Biochemist: The target is a DUF4262 domain-containing protein from Bradyrhizobium: MQDQFKWPPAESEVDEKILDDVRTHGCHIVQVLSNGSEPEYAFSVGLYLNFAQAELAIFGLDRRDAANVINEVRARAATGHIYSDGDVCDDLLVDRRLCFARVPGSAYRPYFGTALWFYGITRRPFPILEMVWADLDGRFPWESGYDVRLKKYQPVLRSLS

The starting design is a 75-residue minibinder: MSLKLNYILVVFSDDDDDDDANEAIRKLAEKFGLTVKPRKRGLKIEGETDKLDDVIAYAKKHGLRVVIHKYFVEE

Predicted starting complex, target first:
């Protein structure tokens, strides 16, 4: 019973579209825009259910680029290529590496409410990976020499306690 | 494959007592011809618009949270 996924009830047209995306296309993409003080980000809903790929989050990209990267990972997951915590790749963004970094449980409610809605009725735990992009010199935010001007666009969620 | 992402725009407040946010939401809805709906706490606007960039600019100017639900469509 606890391992059985139950589809959450749709209470709005938005809910229906989300569930249809997950059923028909493998995932749904949510984009949360900057309100002037917090960085913009995008995340997936449904990748874990459909492909055993952790849900994905990415901060600080243009809306179109963020959606395209998430959709490319979905497409790779659909052919069996699964990303895990600590993976690094250089073929999802032009001229930038990505690191896939586990999102701690403390970040779920502040950032990922739609994913909590989708999975929370069944009490099914689900993982999220943040796709952390490197600066133009190939350094990640935790590495010496990182371009600190970029930190305001991209929090590193695993460093939250 | 020709999957395209489409949009459902959500602009919302999360507090019934946030008069500034709730007034900005009502004015945004009037300006762009969108419908205000209640939430458990606060107000929301849901829908599609051909003026997405203008709605985003207005919401950002007024400190409103904007969420875009992108969904796939077949070509």
């Amino acid at each position: 019973m606890q391992d059985q996924f139950k589809w959450p009830p749709a209470e709005s047209e938005v809910d229906e579209k989300i569930l249809d995306d997950v059923r028909t296309h493998g995932c749904h993409i949510v984009q949360v825009l900057s309100n002037g003080s917090e960085p913009e980000y995008a995340f997936s809903v449904g990748l874990y259910l459909n492909f055993a790929q952790a849900e994905l989050a990415i901060f600080g990209l243009d809306r179109r680029d963020a959606a395209n990267v998430i959709n490319e990972v979905r497409a790779r997951a659909a052919t069996g290529h699964i990303y895990s915590d600590g993976d690094v790749c250089d073929d999802l963004l032009v001229d930038r590496r990505l690191c896939f970094a586990r999102v701690p449980g403390s970040a779920y409610r502040p950032y990922f409410g739609t994913a909590l809605w989708f999975y929370g009725i069944t009490r099914r735990p689900f993982p999220i990976l943040e796709m952390v992009w490197a600066d133009l010199d190939g350094r990640f935010p935790w590495e010496s020499g990182y371009d600190v001007r970029l930190k305001k666009y991209q929090p590193v969620l695993r460093s939250l306690s | 494959m020709s999957l395209k992402l489409n949009y459902i725009l959500v602009v919302f407040s999360d507090d019934d007592d946030d008069d500034d946010a709730n007034e900005a939401i009502r004015k945004l809805a009037e300006k762009f011809g969108l419908t205000v709906k209640p939430r458990k706490r606060g107000l929301k606007i849901e829908g599609e618009t051909d003026k997405l960039d203008d709605v985003i600019a207005y919401a950002k100017k007024h400190g409103l949270r904007v969420v875009i639900h992108k969904y796939f469509v077949e070509e």

Where does it sit?

Structural biologist: Its third strand pairs with the target strand around I29 to L33, flanked by target helices bearing K17, D21 and R63. All structures and binding outcomes here are computed predictions, not measurements.

Biochemist: With that as the baseline, is D53->A an improvement or a regression?

Structural biologist: A predicted regression. D53, on the binder's second helix, forms a salt bridge with target R63. Alanine makes no lasting contact, which suggests the negative charge is useful.

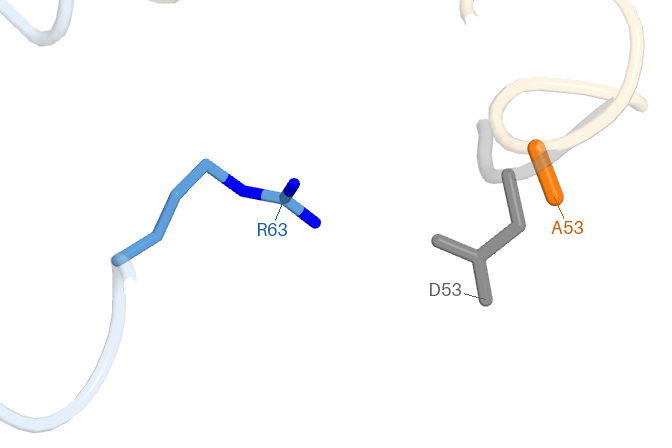
D53->A beside target R63, with the old side chain gray, the new one orange and the target blue. The close-ups each come from a single predicted structure, whose polar contacts are dashed; only those that persist from model to model count as bonds in the text.

Biochemist: Gain, loss or no change from L5->M, I56->M, F72->L and E74->Y?

Structural biologist: A predicted loss. Binder positions 5 and 74 let go of the target, and L72 retains only target H25, while M56 preserves its position's contacts. Binder K70 also loses its backbone hydrogen bonds. No single mutation can be blamed.

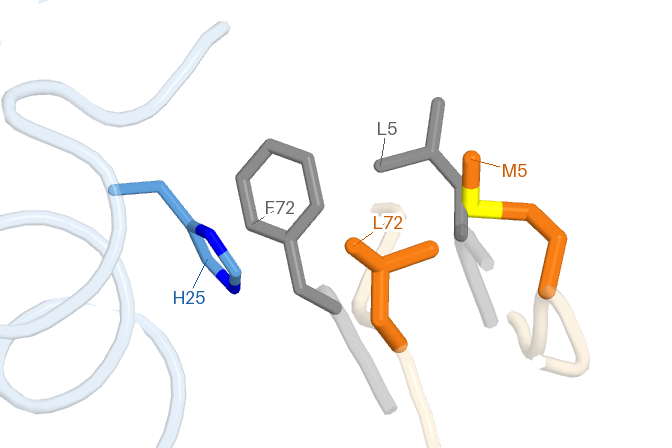
F72->L and L5->M with target H25, the old binder overlaid on the new pose.

Biochemist: Is Y71->R likely to strengthen binding?

Structural biologist: No, it is predicted to be neutral. On the third strand, arginine adds salt bridges to target D20 and D21 but sits near the positive K17, and binder F72 loses its hydrogen bond to target D21. These effects may cancel.

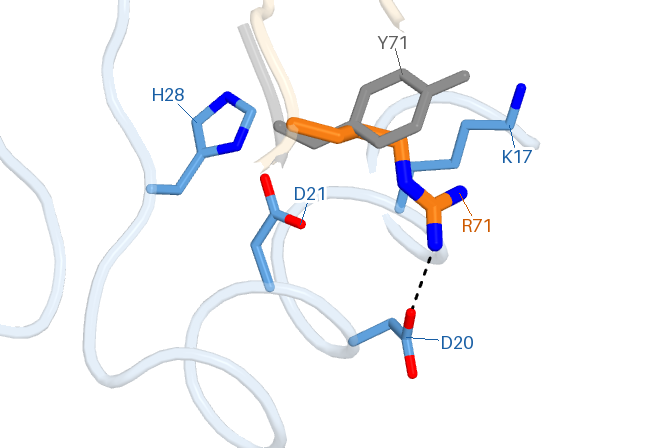
Y71->R among target K17, D20, D21 and H28.

Biochemist: Is I68->R likely to be harmful?

Structural biologist: Yes, predicted binding weakens. The backbone still pairs with target Q31, but the side chain trades packing against target L33 for contact with Q31 and lies near R63. Lost hydrophobic contact and charge repulsion are plausible causes.

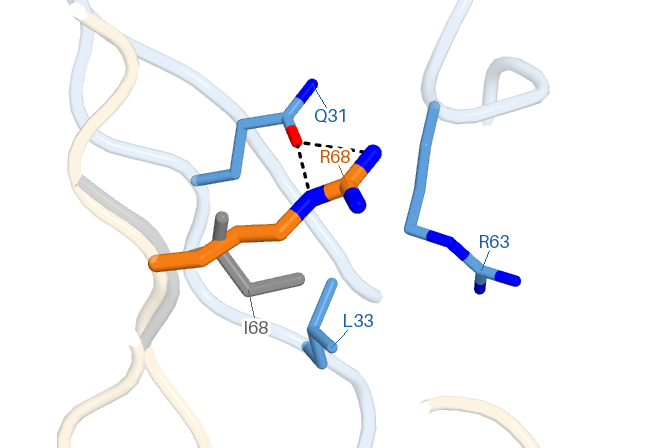
I68->R with target Q31, L33 and R63.

Biochemist: Does Y71->F improve on the baseline or fall behind?

Structural biologist: It improves predicted binding and becomes the baseline. The ring keeps target K17 and D21 and adds I18 and H28. Without the hydroxyl, it probably settles more easily against this partly nonpolar patch.

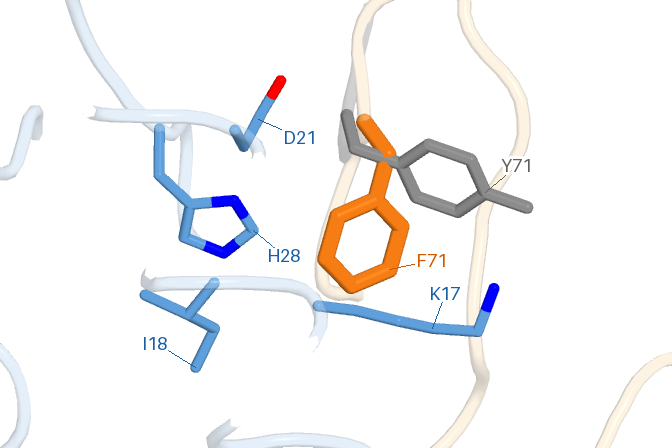
Y71->F among target K17, I18, D21 and H28.

Biochemist: Gain, loss or no change from F72->P?

Structural biologist: Essentially no predicted change, so F72 stays. Proline keeps target H25 but loses C27 and N71 and, lacking an amide hydrogen, the backbone bond to D21. Binder K70's backbone bonds also go. New contacts, including binder H69 against target I18, may compensate.

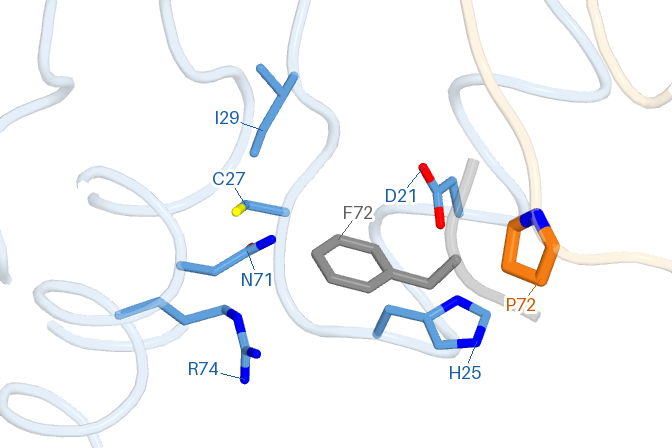
F72->P with target D21, H25, C27 and N71.

Biochemist: Are M1->W, I68->S, K70->W and F72->R likely to strengthen binding?

Structural biologist: No, the prediction is far worse, with no reliable placement of the binder. In the baseline, I68, K70 and F72 line the pairing strand, touching target L33, Q31 and H25 respectively. Replacing them together may undermine that strand's fit.

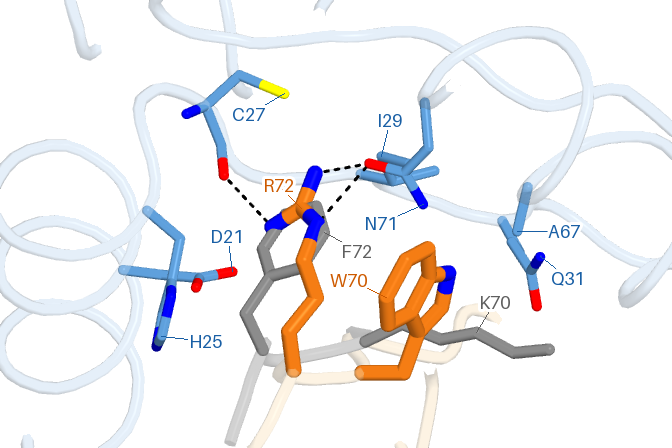
F72->R and K70->W with target D21, H25, I29 and Q31.

Biochemist: Would K44->R hurt?

Structural biologist: No, it looks neutral in the prediction, and the baseline stands. Neither side chain holds onto the target from this second-strand position, and the charge is conserved.

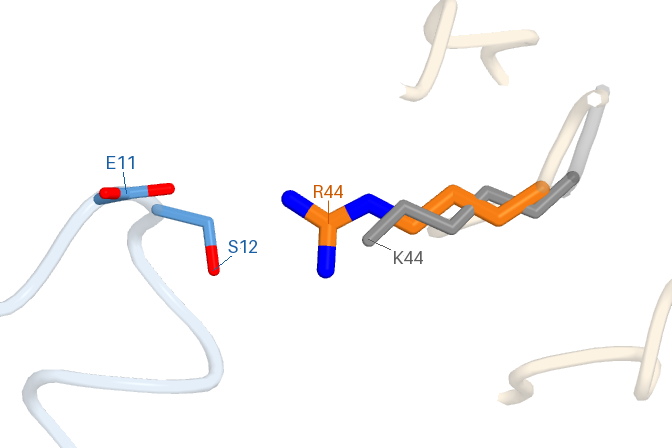
K44->R near target E11 and S12, the old binder overlaid on the new pose.

Biochemist: Improvement or regression with M1->D, D53->Q, H69->A and K70->I?

Structural biologist: A large predicted regression, leaving the binding mode uncertain. Binder H69 had rested against target V14, H28 and V30 and hydrogen-bonded to H28. Removing that ring and the charge facing target R63 could both contribute.

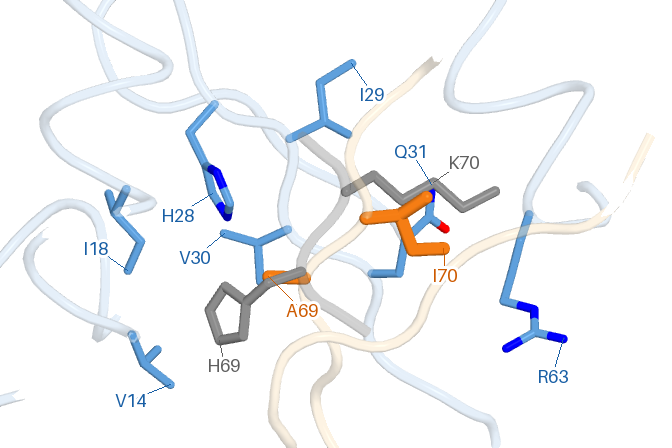
K70->I and H69->A with target V14, H28, I29 and V30.

Biochemist: Gain, loss or no change from L52->M, L64->I, R65->F and H69->S?

Structural biologist: A large predicted loss, again without a trustworthy complex. Binder L52 and L64 only grazed the target, while R65 lay against target V32. Losing H69 is common to this round and the previous one, which is suggestive but does not isolate it.

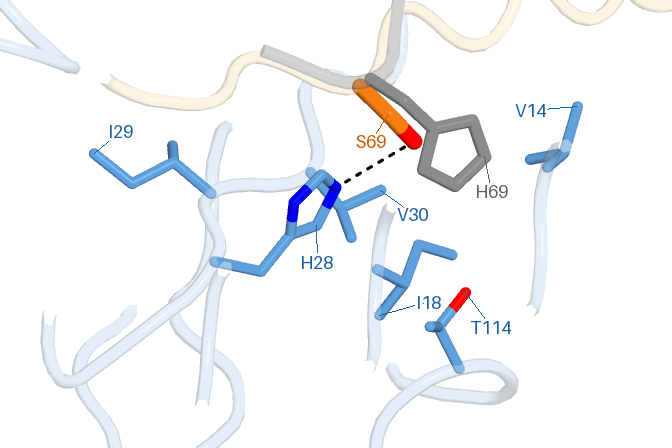
H69->S with target V14, I18, H28 and V30.

Biochemist: Should Y7->T, V10->I, K70->I and F72->P strengthen binding?

Structural biologist: Yes, by prediction, and all four enter the baseline. Binder I70 keeps the backbone bonds and packs against target I29 and R63 instead of Q31. Isoleucine suits strands and removes a positive charge near R63, which may help, though credit is shared. Binder P72 touches target H25, while T7 and I10 make little or no contact. Elsewhere, binder E48 gains a salt bridge to target K17.

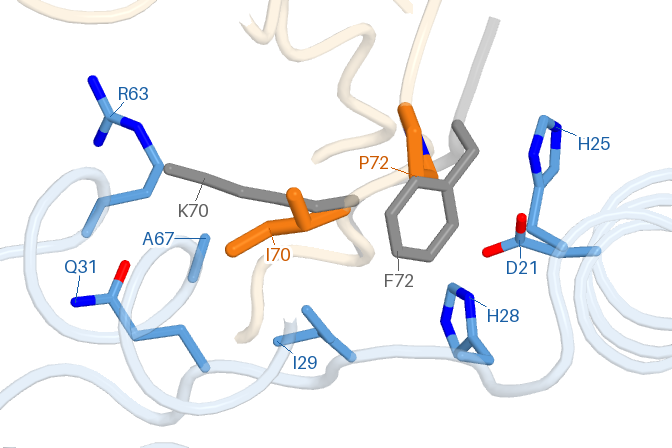
K70->I and F72->P with target H25, I29, Q31 and R63.

Biochemist: Are K4->F, K27->E, D53->E and R65->N likely to do harm?

Structural biologist: No, they are predicted to help, and they join the baseline. Binder E53 preserves the salt bridge to target R63, and N65 hydrogen-bonds to target N35, where the baseline's arginine had no stable partner. Binder positions 4 and 27 stay out of contact. The new bond is a possible explanation.

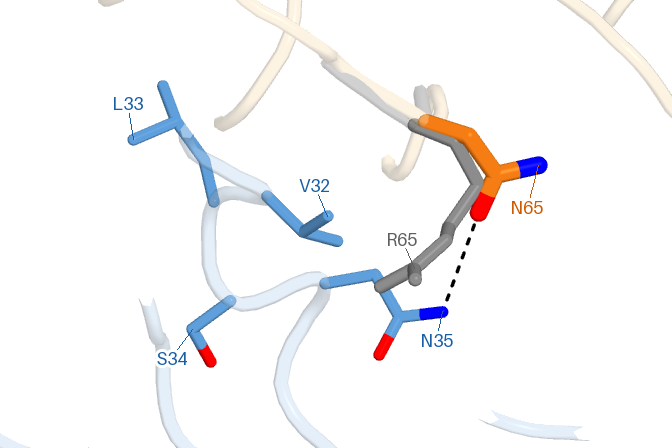
R65->N beside target V32, L33, S34 and N35.

Biochemist: Are V36->A, H62->R and P72->F a step forward or back?

Structural biologist: Neither; predicted binding is on par, so they are not kept. Binder F72 regains the backbone bond to target D21 and broader packing, while A36 and R62 have no firm contact. The extra contacts bring no evident benefit.

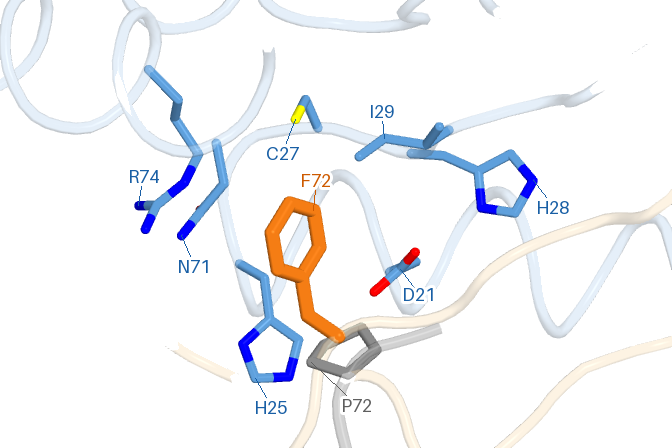
P72->F with target D21, H25, C27, I29 and N71.

Biochemist: Gain, loss or no change from V11->S?

Structural biologist: A large predicted loss. Neither residue at this first-strand position engages the target, so direct contacts do not explain it. Binder I68 and I70 lose their packing against target R63; perhaps a polar serine unsettles the fold supporting them.

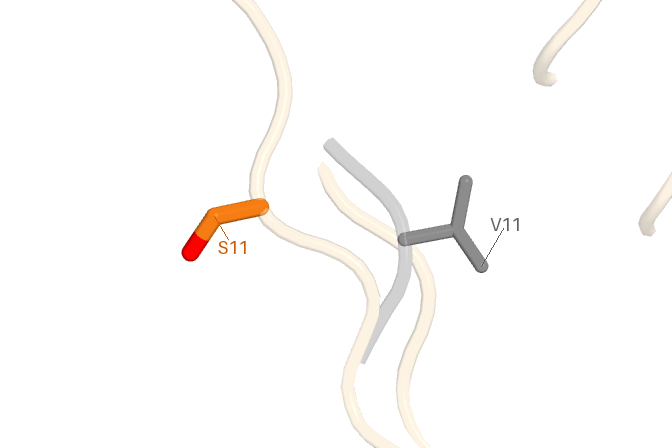
V11->S, the old binder overlaid on the new pose, with no target residue close enough to draw.

Biochemist: Are L3->R, L5->F, E46->G and V67->S likely to tighten binding?

Structural biologist: No, it is predicted to be much weaker. Binder F5 packs against target A67, but position 3 loses its backbone bond with target R64, and binder E53 loses its salt bridge. E46 and V67 only brushed the target, so glycine and serine might instead act by loosening the binder's sheet.

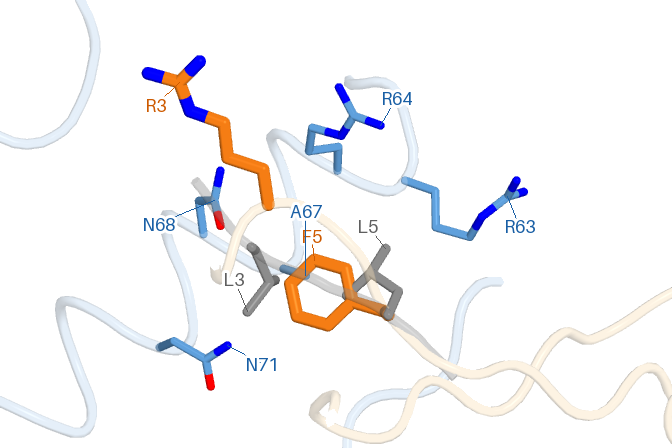
L5->F and L3->R with target R63, R64, A67, N68 and N71.

Biochemist: Is D14->E likely to be harmful?

Structural biologist: No, it is expected to be neutral, and the baseline is unchanged. This binder loop position stays acidic, with no persistent target contact either way.

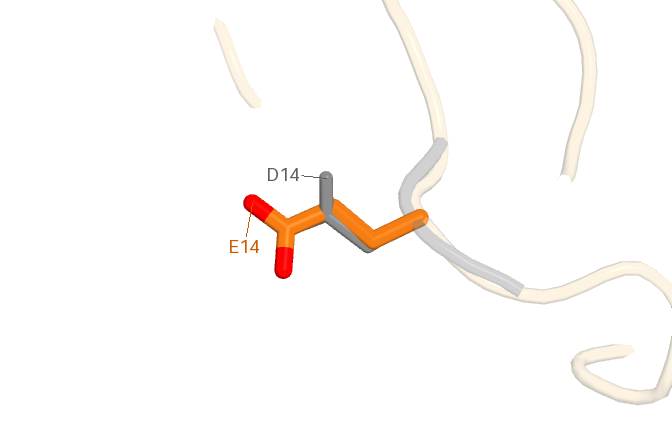
D14->E, with no target residue near enough to show.

Biochemist: Improvement or regression from L9->V, F12->Y and D20->E?

Structural biologist: A predicted improvement, and they are carried forward. These positions, in the binder's first strand and first helix, have no settled target contact before or after, so any effect is probably indirect. Binder E74 gains a salt bridge to target R74 and binder L3 reaches target N71, while binder I8 leaves target K17.

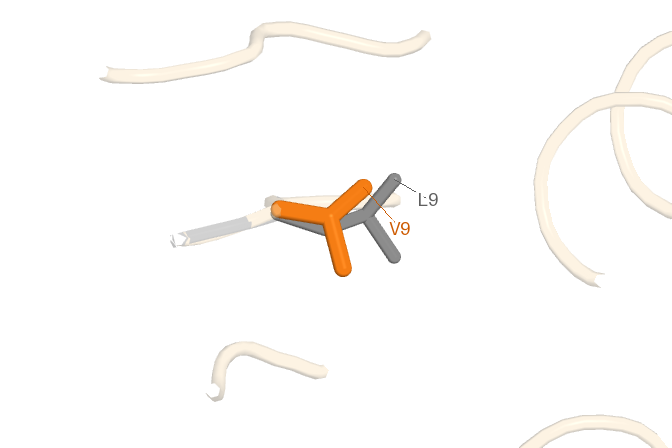
L9->V, with no target residue within drawing range.

Biochemist: Which design is best overall?

Structural biologist: That one, predicted to bind far better than the start, with a confidently modelled interface: MSLFLNTIVIVYSDDDDDDEANEAIRELAEKFGLTVKPRKRGLKIEGETDKLEDVIAYAKKHGLNVVIHIFPVEE

It carries K4->F, Y7->T, L9->V, V10->I, F12->Y, D20->E, K27->E, D53->E, R65->N, K70->I, Y71->F and F72->P.

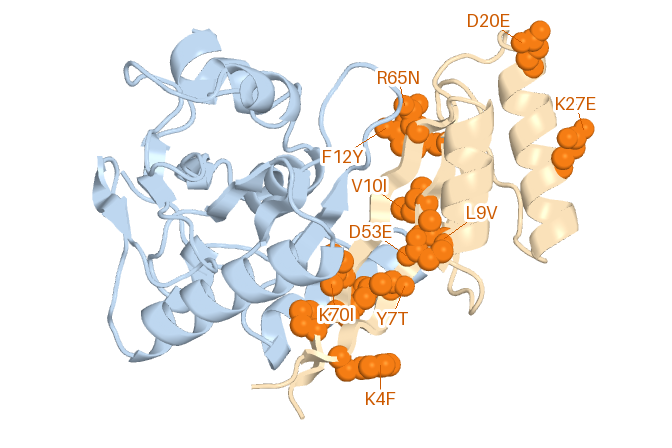
The final complex, with the target pale blue, the binder pale orange and the mutated side chains as orange spheres.

Biochemist: What does this target want from a binder?

Structural biologist: The predictions favor a strand whose V66, I68 and I70 pair with the backbone of target L33, Q31 and I29 and offer branched hydrophobic side chains. They favor binder H69 against target H28 and V30, phenylalanine at 71 against target I18, and an acid at 53 facing target R63. Binder E48, N65 and E74 add polar contacts with target K17, N35 and R74, though their separate worth is unknown. Binder position 72 accepts proline or phenylalanine.

They disfavor arginine at binder position 68, alanine at 53, and the combinations that remove H69. They also warn against serine in place of binder V11, since a hydrophobic residue can matter greatly without touching the target.